Nanobody mutations against a PepSY-like domain from Pannonibacter

The target was the beta-lactamase-inhibitor-like PepSY-like domain-containing protein from Pannonibacter: MPFRAAILSAAAALPLLWTPATAQVSDSQLIGMMGLTDVSAKDKQMQHGRQLQGRLADGTRIEAEFRSNGELEEIESKDGSFPISLIGPLLPDAVKANPSFPHGATLRKLEFDGKIELEGRTADGRRFEAKFSQDGSLLDFDTD

Starting nanobody, numbered sequentially along the chain: EVQLVESGGGLVQAGGSLRLSCVASGISISNDQLAWYRQPPGNERDWVATIVDDRLIYADSVKGRFTVSRDNAKNTLYLQMNSLEPEDTATYYCWDNKHMIWGQGTLVTVSS

Predicted structure:
Amino acid sequence: MPFRAAILSAAAALPLLWTPATAQVSDSQLIGMMGLTDVSAKDKQMQHGRQLQGRLADGTRIEAEFRSNGELEEIESKDGSFPISLIGPLLPDAVKANPSFPHGATLRKLEFDGKIELEGRTADGRRFEAKFSQDGSLLDFDTD
Amino acid sequence: EVQLVESGGGLVQAGGSLRLSCVASGISISNDQLAWYRQPPGNERDWVATIVDDRLIYADSVKGRFTVSRDNAKNTLYLQMNSLEPEDTATYYCWDNKHMIWGQGTLVTVSS
Repeated sequence: MPFRAAILSAAAALPLLWTPATAQVSDSQLIGMMGLTDVSAKDKQMQHGRQLQGRLADGTRIEAEFRSNGELEEIESKDGSFPISLIGPLLPDAVKANPSFPHGATLRKLEFDGKIELEGRTADGRRFEAKFSQDGSLLDFDTD
Repeated sequence: EVQLVESGGGLVQAGGSLRLSCVASGISISNDQLAWYRQPPGNERDWVATIVDDRLIYADSVKGRFTVSRDNAKNTLYLQMNSLEPEDTATYYCWDNKHMIWGQGTLVTVSS
């Protein structure tokens, strides 16, 4: 009886793909993770990194910004929102396991700046901003 | 019990074909965004293909050779891989975005 099949996201077999603390994400990975189409990429001047734009299946425009060192800096919707589940592969397991993690939320922005910042609406529709440390600790959670 | 189980991997010569399956249990995948990823030996996991609603999206390296599809009646995601190359050697994983779960992987080895 394969009890290991019950291992939800036995992603322990996948540590190299998910470097959640550093957010090193290729364009290909971001496109696949979010299901983006109509993708365009712009290399900015050497010191400013690059930008990737695309559309979710529902047509929402997404913009991702990368630092000059290639690390993902932020993902933002330009005309809607995206489910928090879409960026699940980018989040440390400890963050997703935190009791305050806003499961079911929709996001306007995800940002990495030494911490993980989420902005959007909770599942019950209230605007929120939340900040987590890389080790999963809640640093701040504001709601309207 | 919620799980995704991949199968269909194996050893195949370059130019050959394989069909991978990912069977879901404990959840329905019929409305979910689903994807295939692969992890070559000694390398990071890389995205292969996504199916969401009526869109099929492929990494440039597999366009024209791989086809993703879904059979809702069997609760199964498929990856048809044709014209396989040694660079396609990897462990292949399926991913359900809504439930944020991975399968356990199936190894594909393409020999020259």

All structures and binding outcomes here were computed, and none was checked by experiment.

1. T50R was expected to hurt binding badly. In the parent sequence, T50 of the binder's CDR2 made a hydrogen bond to the backbone of G32, in a target helix. With arginine there, the complex could not be modelled with confidence. A threonine hydroxyl works at short range, so the two backbones probably lay too close here to fit a long, charged side chain between them.

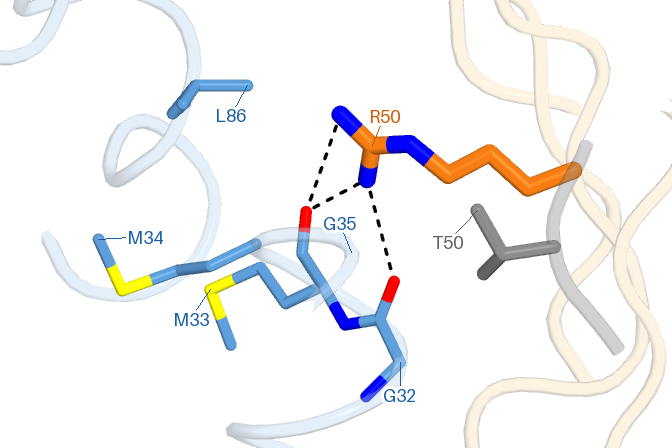
T50R beside target G32, M33, M34, G35 and L86, with the old side chain in gray, the new one in orange and target residues in blue. Dashes in these pictures mark polar contacts in a single prediction; some don't hold up in repeat predictions, and the text doesn't count them.

2. N97G was expected to hurt. The binder's N97, in CDR3, had hydrogen-bonded to both the backbone and side chain of target S85 while resting against target L86. The glycine mutant gave no reliable binding pose. Glycine has no side chain and makes a loop more flexible, so the mutation may have both removed a polar anchor and loosened CDR3.

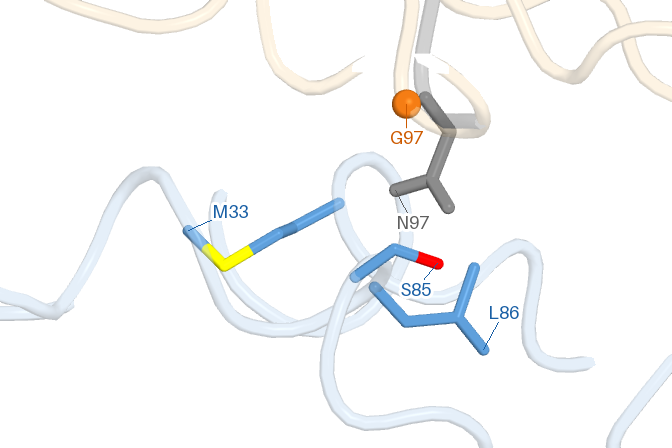
N97G with target M33, S85 and L86.

3. Q33A was also expected to hurt binding. Q33, in the binder's CDR1, had reached across to hydrogen-bond with the backbone of target M33, and the alanine mutant could not be placed on the target with any certainty. A methyl group cannot make that bond and fills much less space. Either loss could have mattered, and this mutant did not separate them.

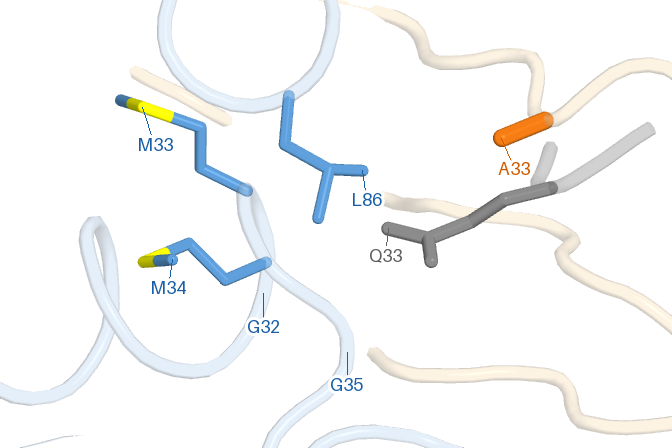
Q33A with target G32, M33, M34, G35 and L86.

4. R55T+I57F was expected to help greatly, and it became the parent sequence. Both mutations were in the binder's CDR2. R55 had lain against target A57, whereas T55 made no consistent contact. At binder position 57, isoleucine had packed only against target G35, but phenylalanine covered target I31, G32, G35 and L36, where a helix runs into a loop. Glycines leave the backbone exposed, and a flat ring suits such a surface, especially with hydrophobic neighbors.

The pose moved as well. Binder W47 traded target S28 for target M33, and binder N97 gained packing against target S85 and a hydrogen bond to the backbone of target L86. Binder R45 lost its backbone hydrogen bond to target Q29, and binder W102 left target W18. The ring offered a plausible explanation for the gain, but with both mutations made together, neither could be given the credit.

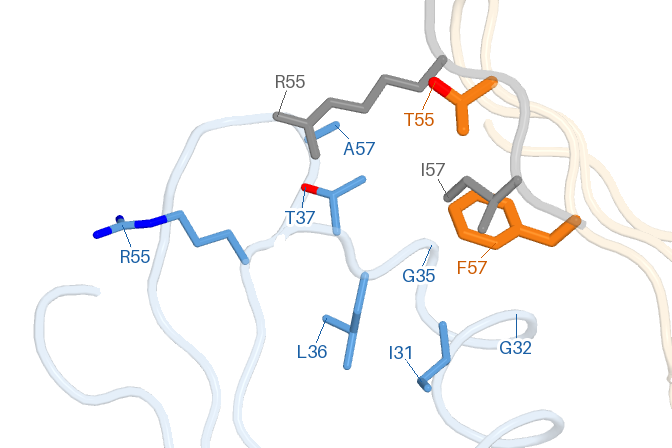
R55T+I57F with the target's I31, G32, G35, L36, T37, R55 and A57.

5. T50Y was expected to hurt severely. The binder's threonine had still been bonded to the backbone of target G32, and no trustworthy pose emerged with tyrosine in its place. Tyrosine also has a hydroxyl, but holds it at the far end of a rigid ring. Since arginine had fared poorly too, the simplest reading was that this position lacked room for a large side chain.

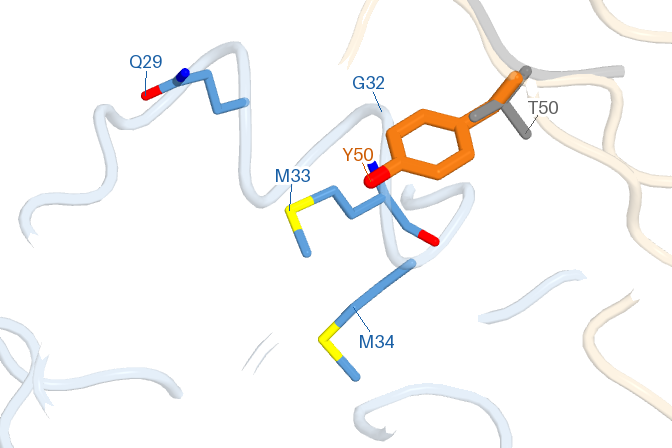
T50Y laid onto the parent's pose, with target Q29, G32, M33 and M34.

6. S28D was expected to make no real difference, and the parent sequence was kept. Neither serine nor aspartate at this position in the binder's CDR1 touched the target consistently. The pose shifted and binder N97 stopped packing against target S85, at no apparent cost. The new negative charge presumably sat in solvent, with no partner to attract or repel.

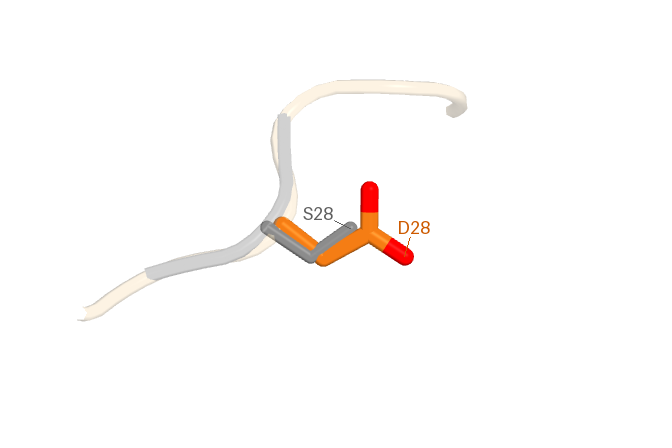
S28D, with no target residue near enough to be drawn.

7. V52L was expected to hurt a great deal. Valine at this position in the binder's CDR2 only grazed target G35 and A57, and leucine did the same. The differences appeared elsewhere: binder W47 left target M33 and returned to target S28, and binder N97 lost its hydrogen bond to the backbone of target L86. This undid some of the changes that had come with R55T+I57F. Valine is compact and favors extended backbone, so it may have supported a CDR2 shape that leucine disturbed, although the local contacts did not show a cause.

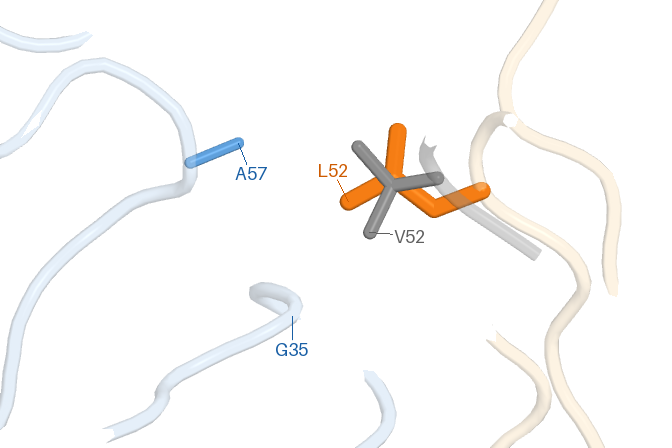
V52L with target G35 and A57.

8. For K98A, the expectation was that it would hurt. The lysine, in the binder's CDR3, had only brushed target S85, and alanine had no lasting contact. Neighboring binder N97 lost its packing against target S85, but that had also happened with S28D without a penalty, so the contacts did not explain the result. The lysine's charge or its influence on the loop may have played a part.

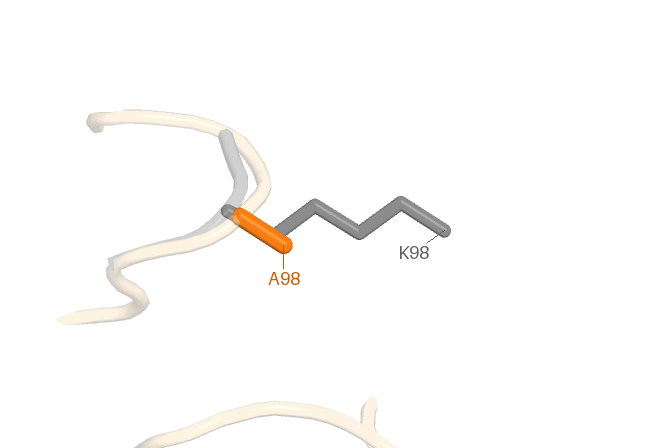
K98A, with the old binder laid onto the new pose and no target residue near enough to be drawn.

9. S28D+V52L was expected to hurt heavily. Binder position 28 remained away from the target, and L52 did not keep even the valine's light touch on target G35 and A57. As with V52L alone, binder W47 moved from target M33 to target S28, and binder N97 lost its bond to the target L86 backbone. The single mutants pointed to the leucine as the cause, with the aspartate doing nothing to offset it.

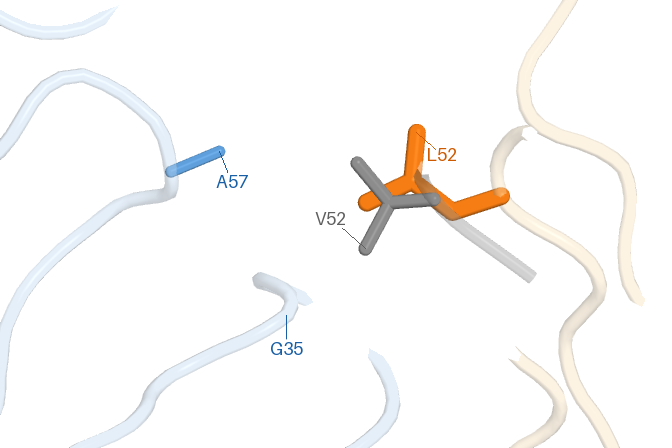
V52L in the double mutant, with target G35 and A57.

10. Q33M was expected to help, and this mutant took over as the parent sequence, keeping R55T+I57F. The binder's glutamine had hydrogen-bonded to the backbone of target M33. Its replacement gave up that bond and packed against target M34 and L86, hydrophobic residues from separate helical stretches. Binder N97 also regained its hydrogen bonds to the backbone and side chain of target S85, while losing its packing there. Methionine has about the reach of glutamine but is nonpolar, which probably suited this greasy spot better. In hindsight, Q33A had more likely suffered from lost bulk than from the lost hydrogen bond alone.

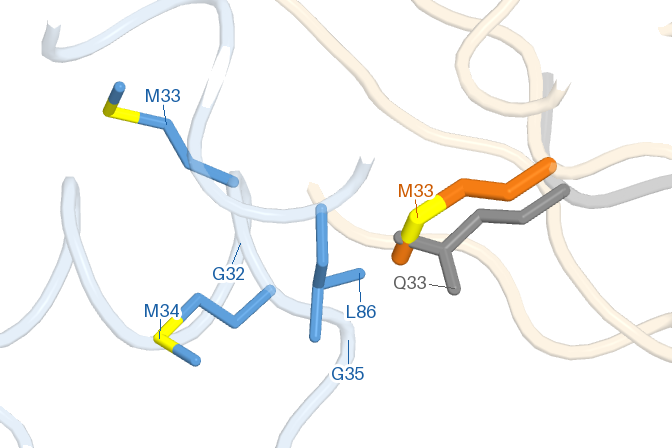
Q33M with the target's G32, M33, M34, G35 and L86.

11. F57L was expected to hurt sharply. The binder's phenylalanine had spanned target I31, G32, G35 and L36, while leucine kept only G35, just like the original isoleucine. Binder Y37 and W47 both lost their packing against target M33, and W47 slid back to target S28. Hydrophobicity alone was evidently not enough, and the broad ring seemed to help seat the neighboring framework as well. This supported an important role for F57, though it left the contribution of R55T unknown.

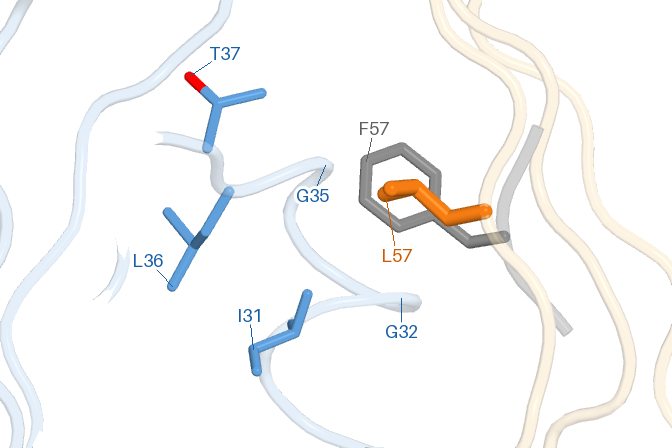
F57L with target I31, G32, G35, L36 and T37.

12. N97R was expected to hurt considerably. The binder's asparagine had been hydrogen-bonded to target S85 and packed against target L86, and the arginine mutant yielded no dependable model of the complex. Arginine is a good hydrogen-bond donor, but it is much longer and carries a charge. It probably could not fit where the small amide had nestled against the helix.

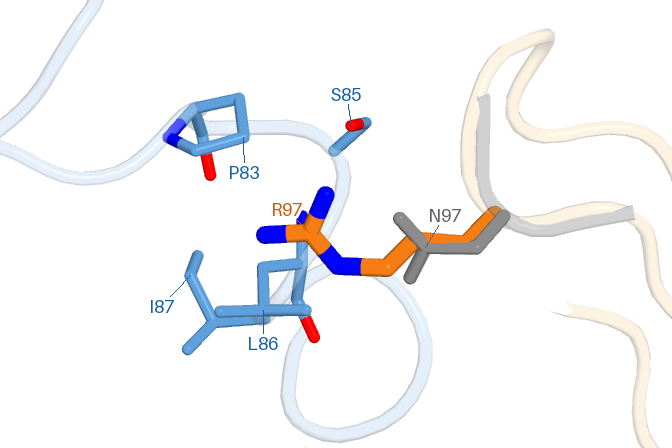
N97R laid onto the parent's pose, with target P83, S85, L86 and I87.

13. N97D, too, was expected to hurt badly. In place of the binder asparagine's contacts with target S85 and L86, the prediction offered no convincing pose. Aspartate is almost the same size and shape as asparagine, so crowding was an unlikely cause. It cannot donate a side-chain hydrogen bond, however, and its negative charge is costly to bury next to a leucine. Together with the glycine and arginine mutants, this suggested that the site needed a compact, neutral amide.

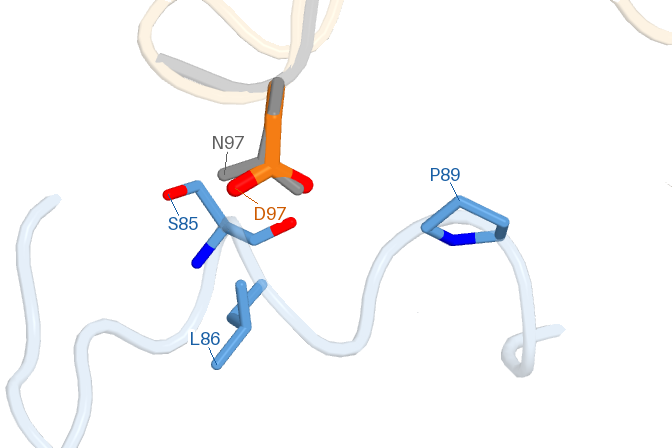
N97D laid onto the parent's pose, with target S85, L86 and P89.

14. Binder mutation M33V was expected to hurt by a wide margin. The methionine had packed against target M34 and L86, and with valine the binder's placement became uncertain. Valine is hydrophobic, but it is short and branches next to the backbone, so it probably could not reach those residues. That fitted the whole series at this position: the longer glutamine and methionine gave defined complexes, while the shorter alanine and valine did not.

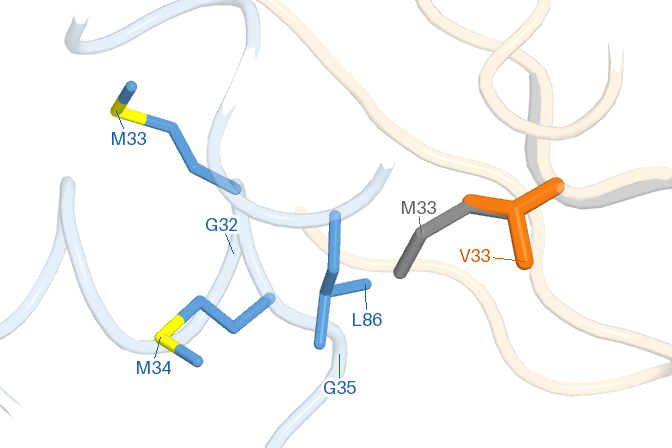
Binder M33V laid onto the parent's pose, with the target's G32, M33, M34, G35 and L86.

15. W95F was expected to hurt. The tryptophan in the binder's CDR3 had covered target G88 and P89, whereas phenylalanine retained only the proline. Binder N97 also lost its hydrogen bond to the side chain of target S85, and binder M100 lost contact with target F101. Either ring can stack on proline, but the larger indole also extended over the glycine and may have braced the rest of CDR3.

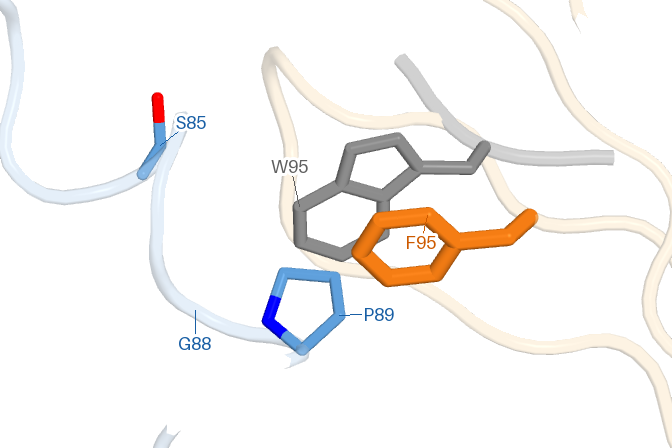
W95F with target S85, G88 and P89.

The best design overall was the Q33M+R55T+I57F mutant, which had a confidently modelled interface and was predicted to bind far better than the starting nanobody.

Final sequence: EVQLVESGGGLVQAGGSLRLSCVASGISISNDMLAWYRQPPGNERDWVATIVDDTLFYADSVKGRFTVSRDNAKNTLYLQMNSLEPEDTATYYCWDNKHMIWGQGTLVTVSS

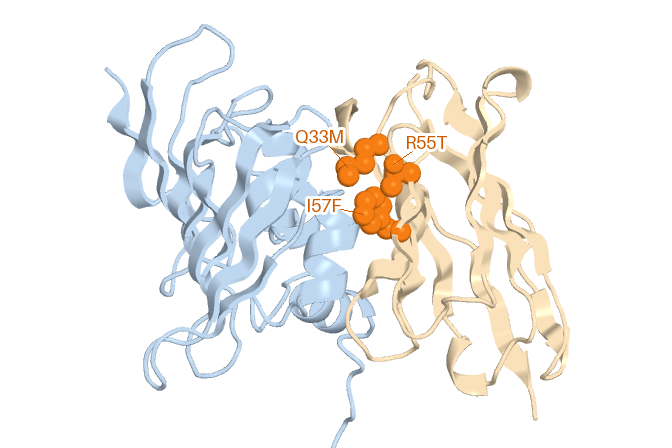
The final complex, with the target in pale blue, the binder in pale orange and the side chains that differ from the start as orange spheres.

The predictions favored a binder that gripped two target patches, one from Q29 to L36 and the other from S85 to P89. On the first, they favored an aromatic ring at binder position 57 over the exposed glycines and a small threonine at 50 bonding to the target G32 backbone. On the second, they favored asparagine at binder position 97 for target S85 and L86, and tryptophan at 95 for target G88 and P89. A long, flexible, nonpolar methionine at binder position 33 bridged the patches. Binder Y37, E44, D46, W47 and M100 completed the modelled interface, but were never mutated.

The changes to avoid in the binder, by these predictions, were large side chains at 50, short ones at 33, an aliphatic residue at 57, a smaller ring at 95, and glycine or a charge at 97. Binder V52 and K98 were also best left alone, even though they hardly touched the target.